User: The target is H/ACA ribonucleoprotein complex subunit 2, from Parabasalia.

Target sequence: MGKHHTRTVPLIPIASPVAGHRLTKKIKELISTSCESKNLVYGVKDTKKLLQKNEKGLAVFGGNVTPMDVITHLPAMCENKKQPYVFLSTKEEISAAAQRTSAVACVVIREPKDADTKAKYDEIVSEINALNNPEPTEE

Starting binder: SWLEYFKSLSEEEKERVRREFAARRLKKALPYIKDEGGESLEELARKYYRILYRLFKRGIRRQLAQ

A model of the two together, with the target as the first chain:
């Protein structure tokens, strides 16, 4: 760990799965694409509404959100509803990818309709599932 | 770090911390989840307690494994 490169804030205890460097890059690119195509849902309140309606999407949470209670109910709702979700190390990475000047604790990438974007979305969801199941086996 | 502190606890102490975490987070989460239809508040509370407990246990385990 380089003192000059990072000021690490500890991850909140429930931050799992956490995207590694390569997956984080893919997620940030997908957030940016979804922002430009108006396929991105922003913030805690609208994420809750989307989950209550059972709309399909990939939820992305900041791993450094404080106080943790701001978002804690959302990963729990995702688990209850079997919605995919992932944590990035910081909410600032989410905000930057979403082209927002203010911090955004979470976003939802709605399931894309464009075939190329859908393929990237599906790949990312598959990688997230692999993080949760290190040896996924299908017969 | 908090992770190192948690790692140093006995299994009995770890279980107490997990249960306290889940109970405290459930109390804070209830206003946001009580609107889910089809279930009583008691059923929702029990279900979300289990989820929050599992999220905490898994999250800490995976972060310690890093």
């Amino acid at each position: 760990m380089g003192k000059h490169h990072t000021r690490t804030v500890p991850l909140i205890p429930i931050a799992s799965p956490v995207a590694g460097h390569r997956l984080t890059k893919k997620i940030k690119e997908l957030i940016s694409t979804s922002c430009e195509s108006k396929n991105l849902v922003y913030g805690v309140k609208d994420t809750k509404k989307l989950l209550q309606k059972n709309e399909k999407g990939l939820a992305v949470f900041g791993g450094n959100v404080t106080p943790m209670d701001v978002i804690t109910h959302l990963p729990a709702m995702c688990e209850n509803k079997k919605q995919p979700y992932v944590f990035l190390s910081t909410k600032e990475e989410i905000s930057a990818a979403a082209q927002r000047t203010s911090a955004v604790a979470c976003v939802v990438i709605r399931e894309p309709k464009d075939a190329d974007t859908k393929a990237k979305y599906d790949e990312i969801v598959s990688e997230i599932n692999a993080l949760n199941n290190p040896e996924p086996t299908e017969e | 770090s908090w992770l190192e502190y948690f790692k140093s606890l006995s299994e009995e102490e770890k279980e107490r911390v997990r249960r306290e975490f889940a109970a405290r987070r459930l109390k804070k989460a209830l206003p946001y989840i009580k609107d889910e239809g089809g279930e009583s508040l008691e059923e929702l509370a029990r279900k979300y307690y289990r989820i929050l407990y599992r999220l905490f246990k898994r999250g800490i385990r995976r972060q310690l494994a890093q």

Reply: All structures and binding changes here are computed, not measured, and reflect how a prediction model rates each variant's interface.

User: The first round mutates the binder with R25→Y, Y32→E and G59→A. What happens?

Reply: In helix 2, R25 lies against target M68, D69 and T72, forming a salt bridge with D69, while Y32 touches target H73 and makes a backbone hydrogen bond to K48. G59, in helix 3, grazes target P13 and S16.

Predicted affinity rises, and this becomes the incumbent. Y25 covers the same patch without the salt bridge, E32 adds one to target K48, and A59 meets target I14. Charge pairing and a helix-friendly methyl group may both help, but their effects cannot be separated.

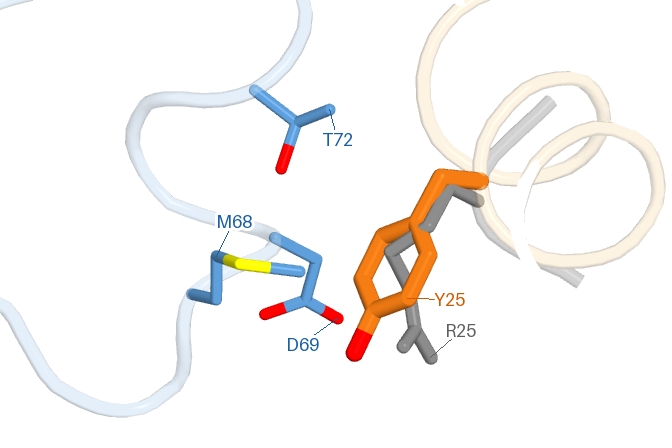
R25→Y beside target M68, D69 and T72, with the old side chain gray, the new one orange and target residues blue. Dashes in these pictures mark polar contacts in a single prediction; the text counts only contacts that most of the models share.

User: What about F21→S, K47→H and R62→I?

Reply: F21 rests on target P13, K47 hydrogen-bonds to target N80, and R62 to target S16, L131 and N132.

Predicted binding is weaker, so the incumbent stays. The binder shifts, with S21 bonding to the backbone of target I12 and H47 still bonding to N80. I62 touches target L131, N132 and P134 but cannot replace arginine's hydrogen bonds, a possible cost.

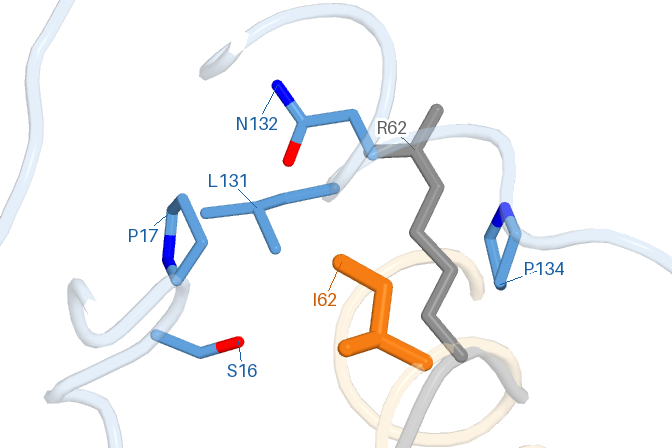
R62→I near target S16, L131 and N132, with the old binder laid onto the new pose.

User: And W2→H, K14→R and R24→K?

Reply: W2, in helix 1, touches target P13. K14 and R24 have no lasting contact with the target.

This is a better predicted binder and the new incumbent. H2 still touches P13, and the other two stay off the interface. The contacts do not explain the gain.

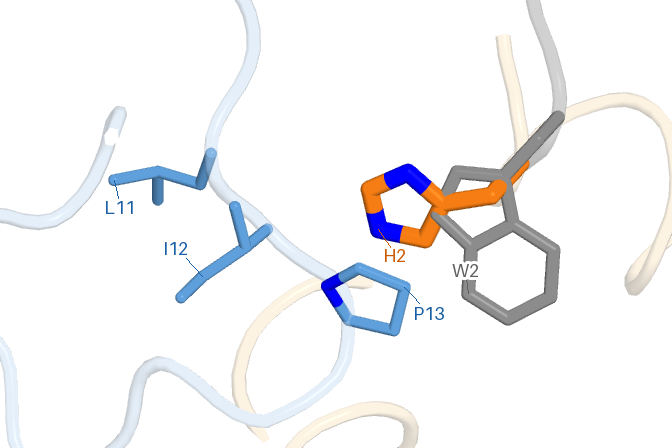
W2→H beside target L11, I12 and P13.

User: How do A22→G, E39→L and A45→E fare?

Reply: These sit in helix 2, the following loop and helix 3, respectively, and none steadily touches the target.

Predicted affinity falls sharply, leaving no reliable placement for the binder, and the variant is dropped. The cause may lie in the binder's own fold, since glycine tends to loosen helices and leucine makes the loop greasier.

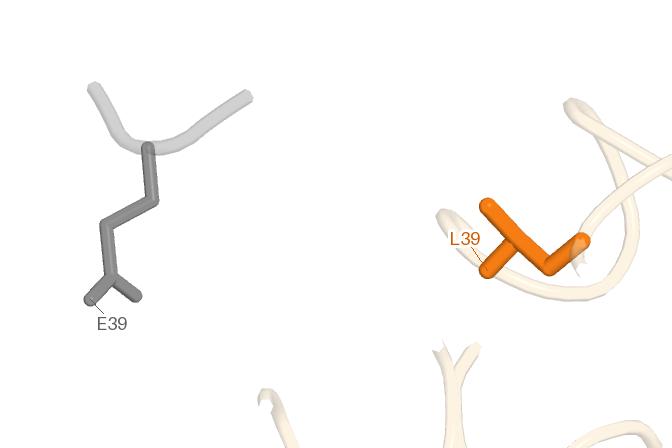
E39→L, with the variant laid onto the earlier pose and no target residue close enough to draw.

User: Next come L55→Q, F56→H and Q63→I, all in helix 3.

Reply: L55 sits against target P75, A76 and E79, and F56 against target P13. Q63 touches target L11 and hydrogen-bonds to the backbone of I12 and A15.

The set is predicted to be very harmful and is rejected. No dependable complex emerges. Plausibly, polar groups suit the largely nonpolar surface under 55 and 56 poorly, while isoleucine cannot make glutamine's side-chain hydrogen bonds.

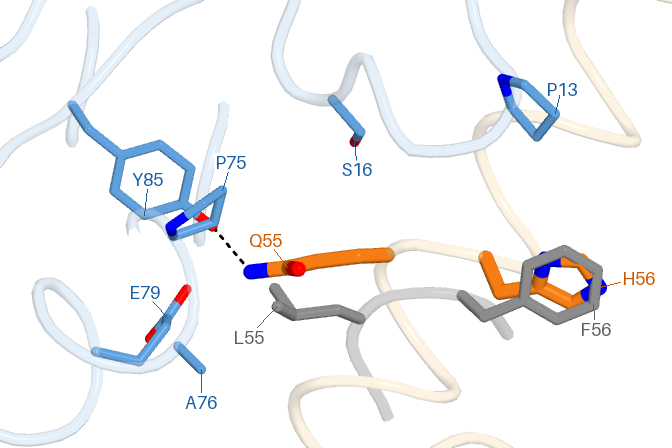
L55→Q and F56→H near target P13, P75, A76 and E79.

User: What do E32→W, R58→K and R62→K do?

Reply: E32 pairs with target K48 and touches H73, R58 pairs with target E79, and R62 hydrogen-bonds to target S16 and N132.

They are predicted to diminish binding and are not kept. W32 lies against K48 and H73 without a salt bridge, and both lysines only skim the target. Lysine preserves charge but may lack the reach and hydrogen-bonding capacity of arginine.

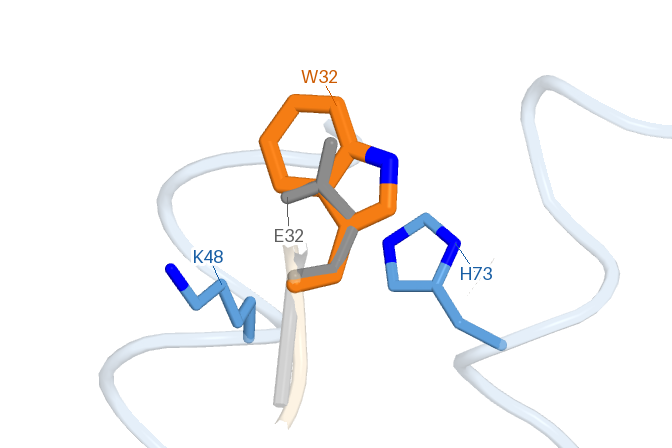
E32→W beside target K48 and H73.

User: Suppose Y25→R, E32→Y and A59→G restore the starting residues there?

Reply: Y25 covers target M68, D69 and T72, E32 pairs with target K48, and A59 touches target I14.

Predicted binding is far weaker, with the binder's position uncertain, so the incumbent stands. This supports the first round's mutations as a group, without showing which matters most.

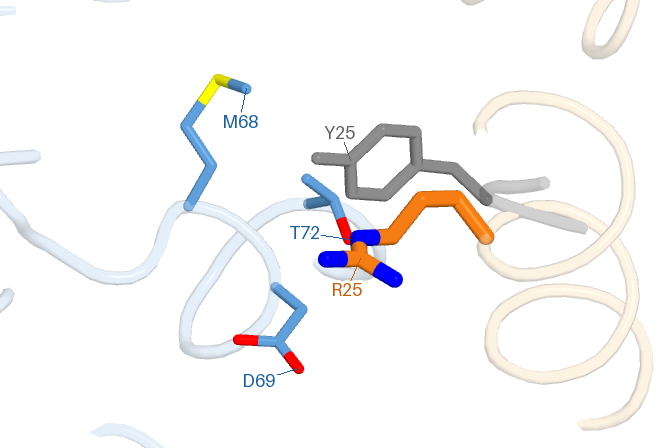
Y25→R beside target M68, D69 and T72.

User: How about E32→R, E36→M and Y48→A?

Reply: E32 has its salt bridge to target K48, and loop residue E36 brushes target M77, N80 and K81. Binder Y48 lies across target A76, M77 and N80, hydrogen-bonding to N80.

This is a much poorer predicted binder and is set aside. R32 bonds to target K48 and the backbone of D69, and M36 meets M77. A48 loses contact, however, and binder L52 and L55 leave A76. Removing the large ring probably hollows out this patch.

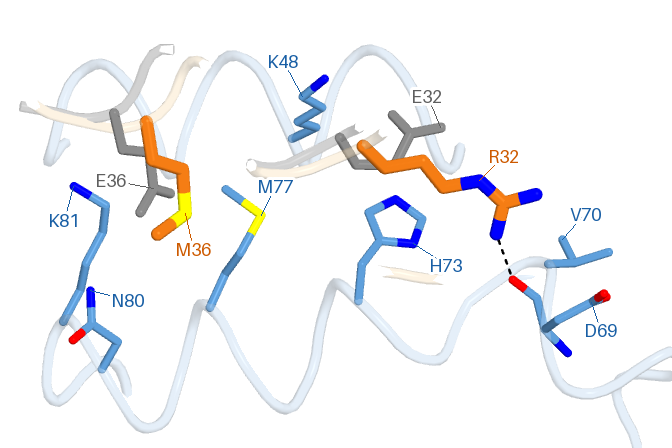
E32→R and E36→M near target K48, D69, H73 and M77.

User: What follows from K28→P, E36→P and R62→H?

Reply: K28 forms a salt bridge with target D69, E36 is at the fringe of the interface, and R62 bonds to target S16 and N132.

Predicted affinity drops steeply, and the incumbent remains. The model cannot settle on a complex. Proline at 28 removes the charge and probably disrupts helix 2, though the other mutations may contribute.

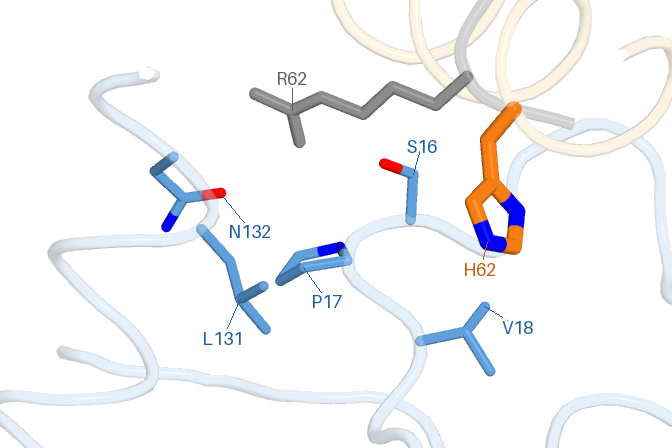
R62→H near target S16, L131 and N132.

User: And E32→P, E36→L and A59→V?

Reply: E32 engages target K48 and H73, E36 hardly reaches the target, and A59 rests on target I14.

These are predicted to diminish binding greatly and are discarded. No trustworthy pose results. Proline may distort the end of helix 2, and branched valine may crowd the space that alanine fits.

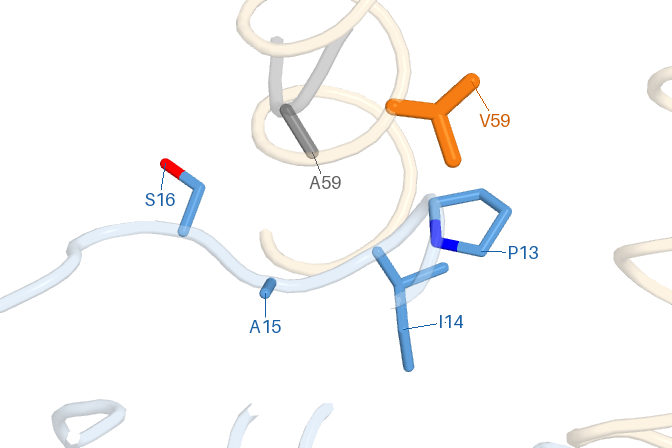
A59→V near target P13, I14, A15 and S16, with the variant laid onto the earlier pose.

User: The next round combines E32→R, K47→E and R54→I.

Reply: E32 pairs with target K48, K47 hydrogen-bonds to target N80, and R54 pairs with target E79.

The combination is predicted to be harmless, with about the same binding, and the incumbent is retained. R32 again bonds to K48 and the backbone of target D69. E47 only grazes N80, and I54 loses contact. The old bonds seem dispensable, unless gains offset their loss. Tolerance of R32 also points toward Y48→A or E36→M in the earlier round.

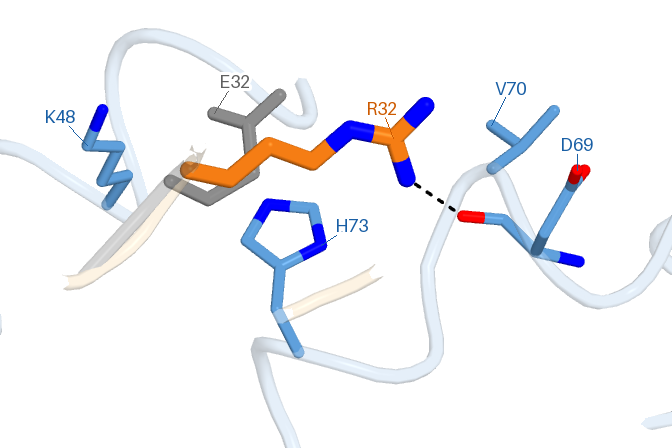
E32→R near target K48, D69 and H73.

User: What of Y25→H, K28→R and L55→F?

Reply: Y25 lies on target M68, D69 and T72, K28 pairs with D69, and L55 fits against target P75, A76 and E79.

Predicted binding is much weaker, so none is adopted. The binder's placement is unresolved. Histidine may cover too little surface, or phenylalanine may be too bulky for leucine's site.

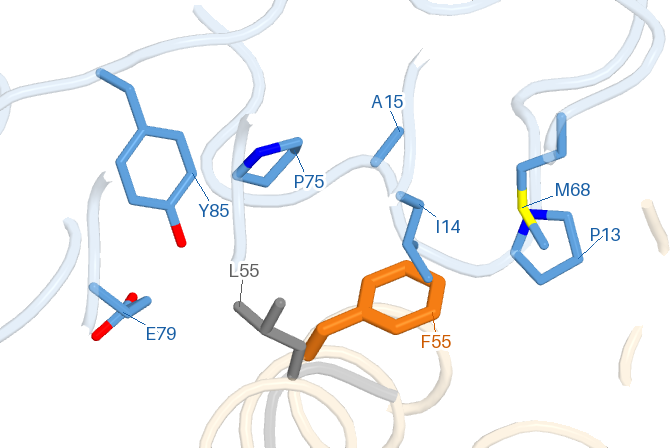
L55→F near target I14, P75, E79 and Y85, with the variant laid onto the earlier pose.

User: How do H2→W, K24→E and I51→V compare?

Reply: H2 touches target P13, K24 is off the interface, and I51 spans target A76, E79 and N80.

Predicted affinity falls, leaving the incumbent in place. W2 keeps P13 and adds a hydrogen bond to the backbone of target L11, while E24 stays clear. V51 no longer reaches N80, and binder K47 loses its bond there, so the shorter side chain may loosen this edge.

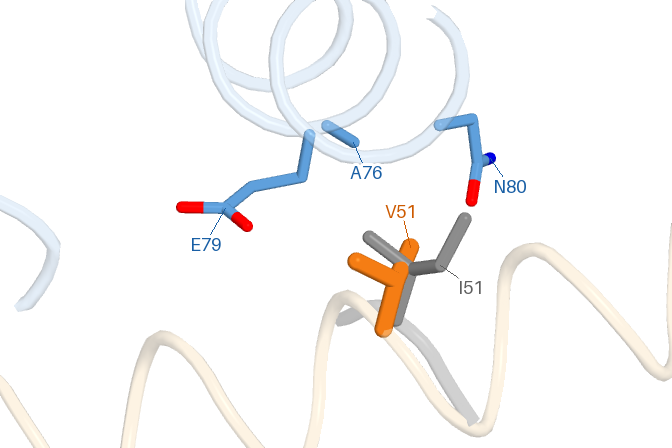
I51→V beside target A76, E79 and N80.

User: Now R18→Y, F21→M and A45→E?

Reply: Only F21 steadily touches the target, here at I14 and M68.

Together they are predicted to boost binding, giving a new incumbent. M21 rests on target P13, while Y18 and E45 stay off the interface. Flexible methionine may fit more comfortably, but the contacts offer no clear explanation. Since E45 is tolerated here, A22→G or E39→L looks more responsible for that earlier loss.

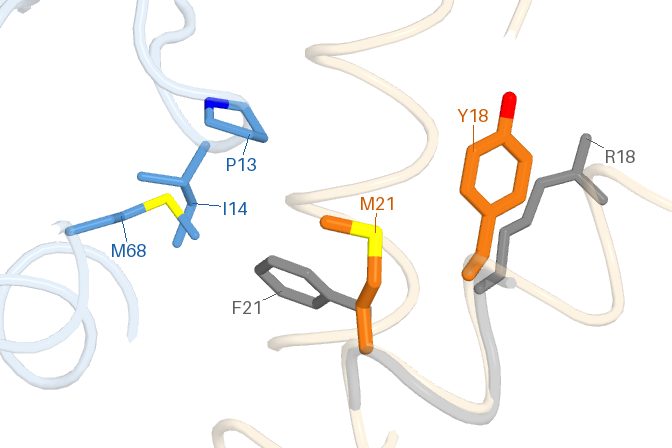
F21→M and R18→Y, shown with target P13, I14 and M68.

User: What happens with H2→W, K47→R and A59→R?

Reply: H2 meets target P13, K47 bonds to target N80, and A59 sits against target I14.

The variant is a far poorer predicted binder and is not carried forward. W2 only brushes target L11, and R47 keeps the N80 bond. R59 reaches target L11, P13, A15 and S16, but binder I60 loses P13, and Q63 loses L11 and its bond to I12. The long arginine seems to displace its neighbors.

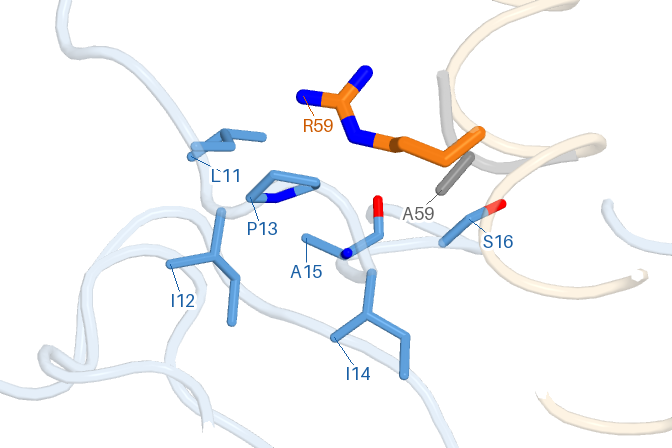
A59→R beside target L11, P13, A15 and S16.

User: And E32→R, L55→F and R58→Q?

Reply: E32 now pairs with target K45 and K48. L55 contacts target I14, P75, A76 and E79, while R58 pairs with E79 and hydrogen-bonds to target Y85.

They are predicted to be strongly harmful, and the incumbent holds. R32 trades its salt bridges for backbone hydrogen bonds. F55 additionally reaches Y85, but Q58 disengages and binder L52 leaves A76. As R32 was tolerated before, crowding at 55 or the lost charge at 58 is the likelier cause.

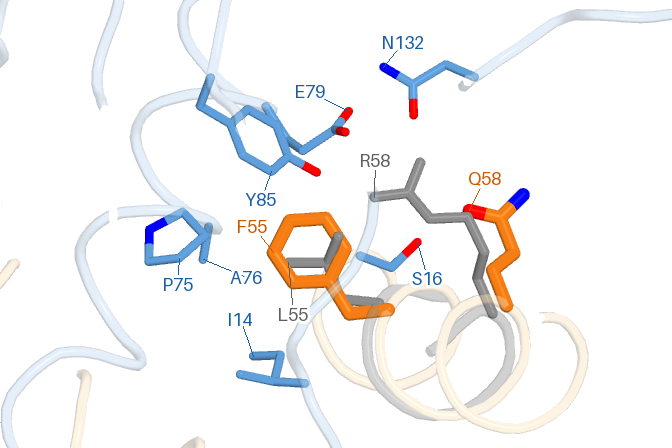
L55→F and R58→Q near target I14, P75, E79 and Y85.

User: What about M21→L, F56→A and Q63→Y?

Reply: M21 touches target P13, and F56 covers target P13, I14 and M68. Q63 touches target L11 and bonds to the backbone of I12 and A15.

Predicted binding weakens, so these are left out. The binder shifts, bringing helix 1 against target P10. L21 meets L11 and I12, A56 loses contact, and Y63 touches I12 without the hydrogen bonds. Losing the ring and the amide probably removes anchors for the earlier pose.

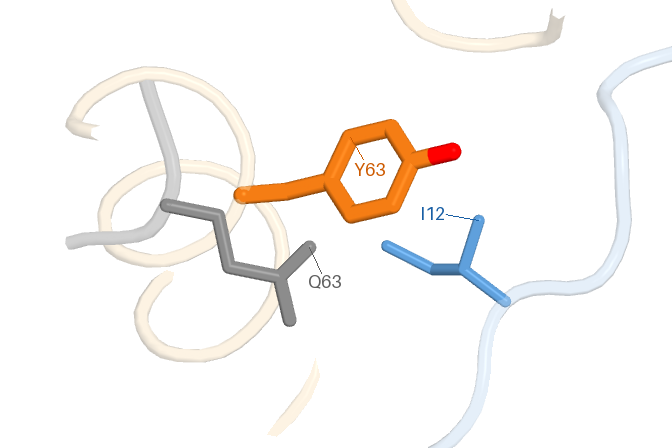
Q63→Y beside target I12, with the old binder laid onto the new pose.

User: Which design is best overall, and what does this target want?

Reply: The best carries W2→H, K14→R, R18→Y, F21→M, R24→K, R25→Y, Y32→E, A45→E and G59→A. Its predicted binding is far stronger than the starting binder's, and its modelled interface is confident.

Final binder: SHLEYFKSLSEEERERVYREMAAKYLKKALPEIKDEGGESLEELERKYYRILYRLFKRAIRRQLAQ

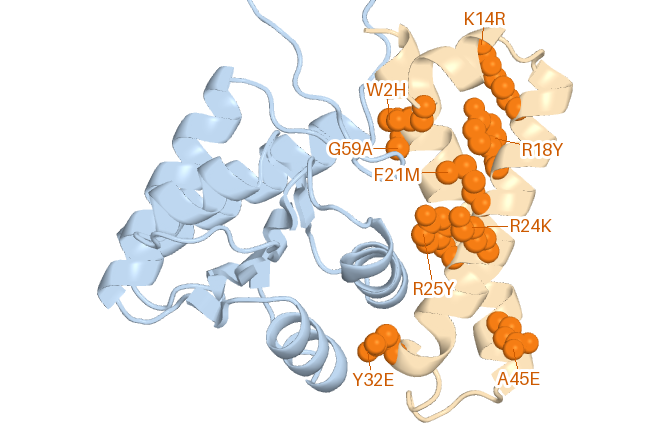
The final complex, with the target pale blue, the binder pale orange and side chains that differ from the start as orange spheres.

No mutation appears alone, so each preference is an inference. The predictions favor a largely nonpolar center on helix 3, with binder Y48, I51 and L55 against the target helix spanning P75 to N80, and F56 over target P13, I14 and M68. Position 59 seems to want a small alanine beside target I14. On helix 2, they favor methionine at 21 near target P13 and tyrosine at 25 over target M68, D69 and T72.

Around that center, they favor matched polar groups: binder K28 with target D69, R58 with target E79 and Y85, and Q63 with the backbone of target I12 and A15. Glutamate at 32 complements target K45 and K48, although arginine can be tolerated. Every variant replacing R62 has weaker predicted binding, while positions 47 and 54 appear more forgiving.

The predictions argue against shrinking 48, 51 or 56, making 55 or 56 polar, enlarging 55 or 59, and putting proline or glycine into helix 2.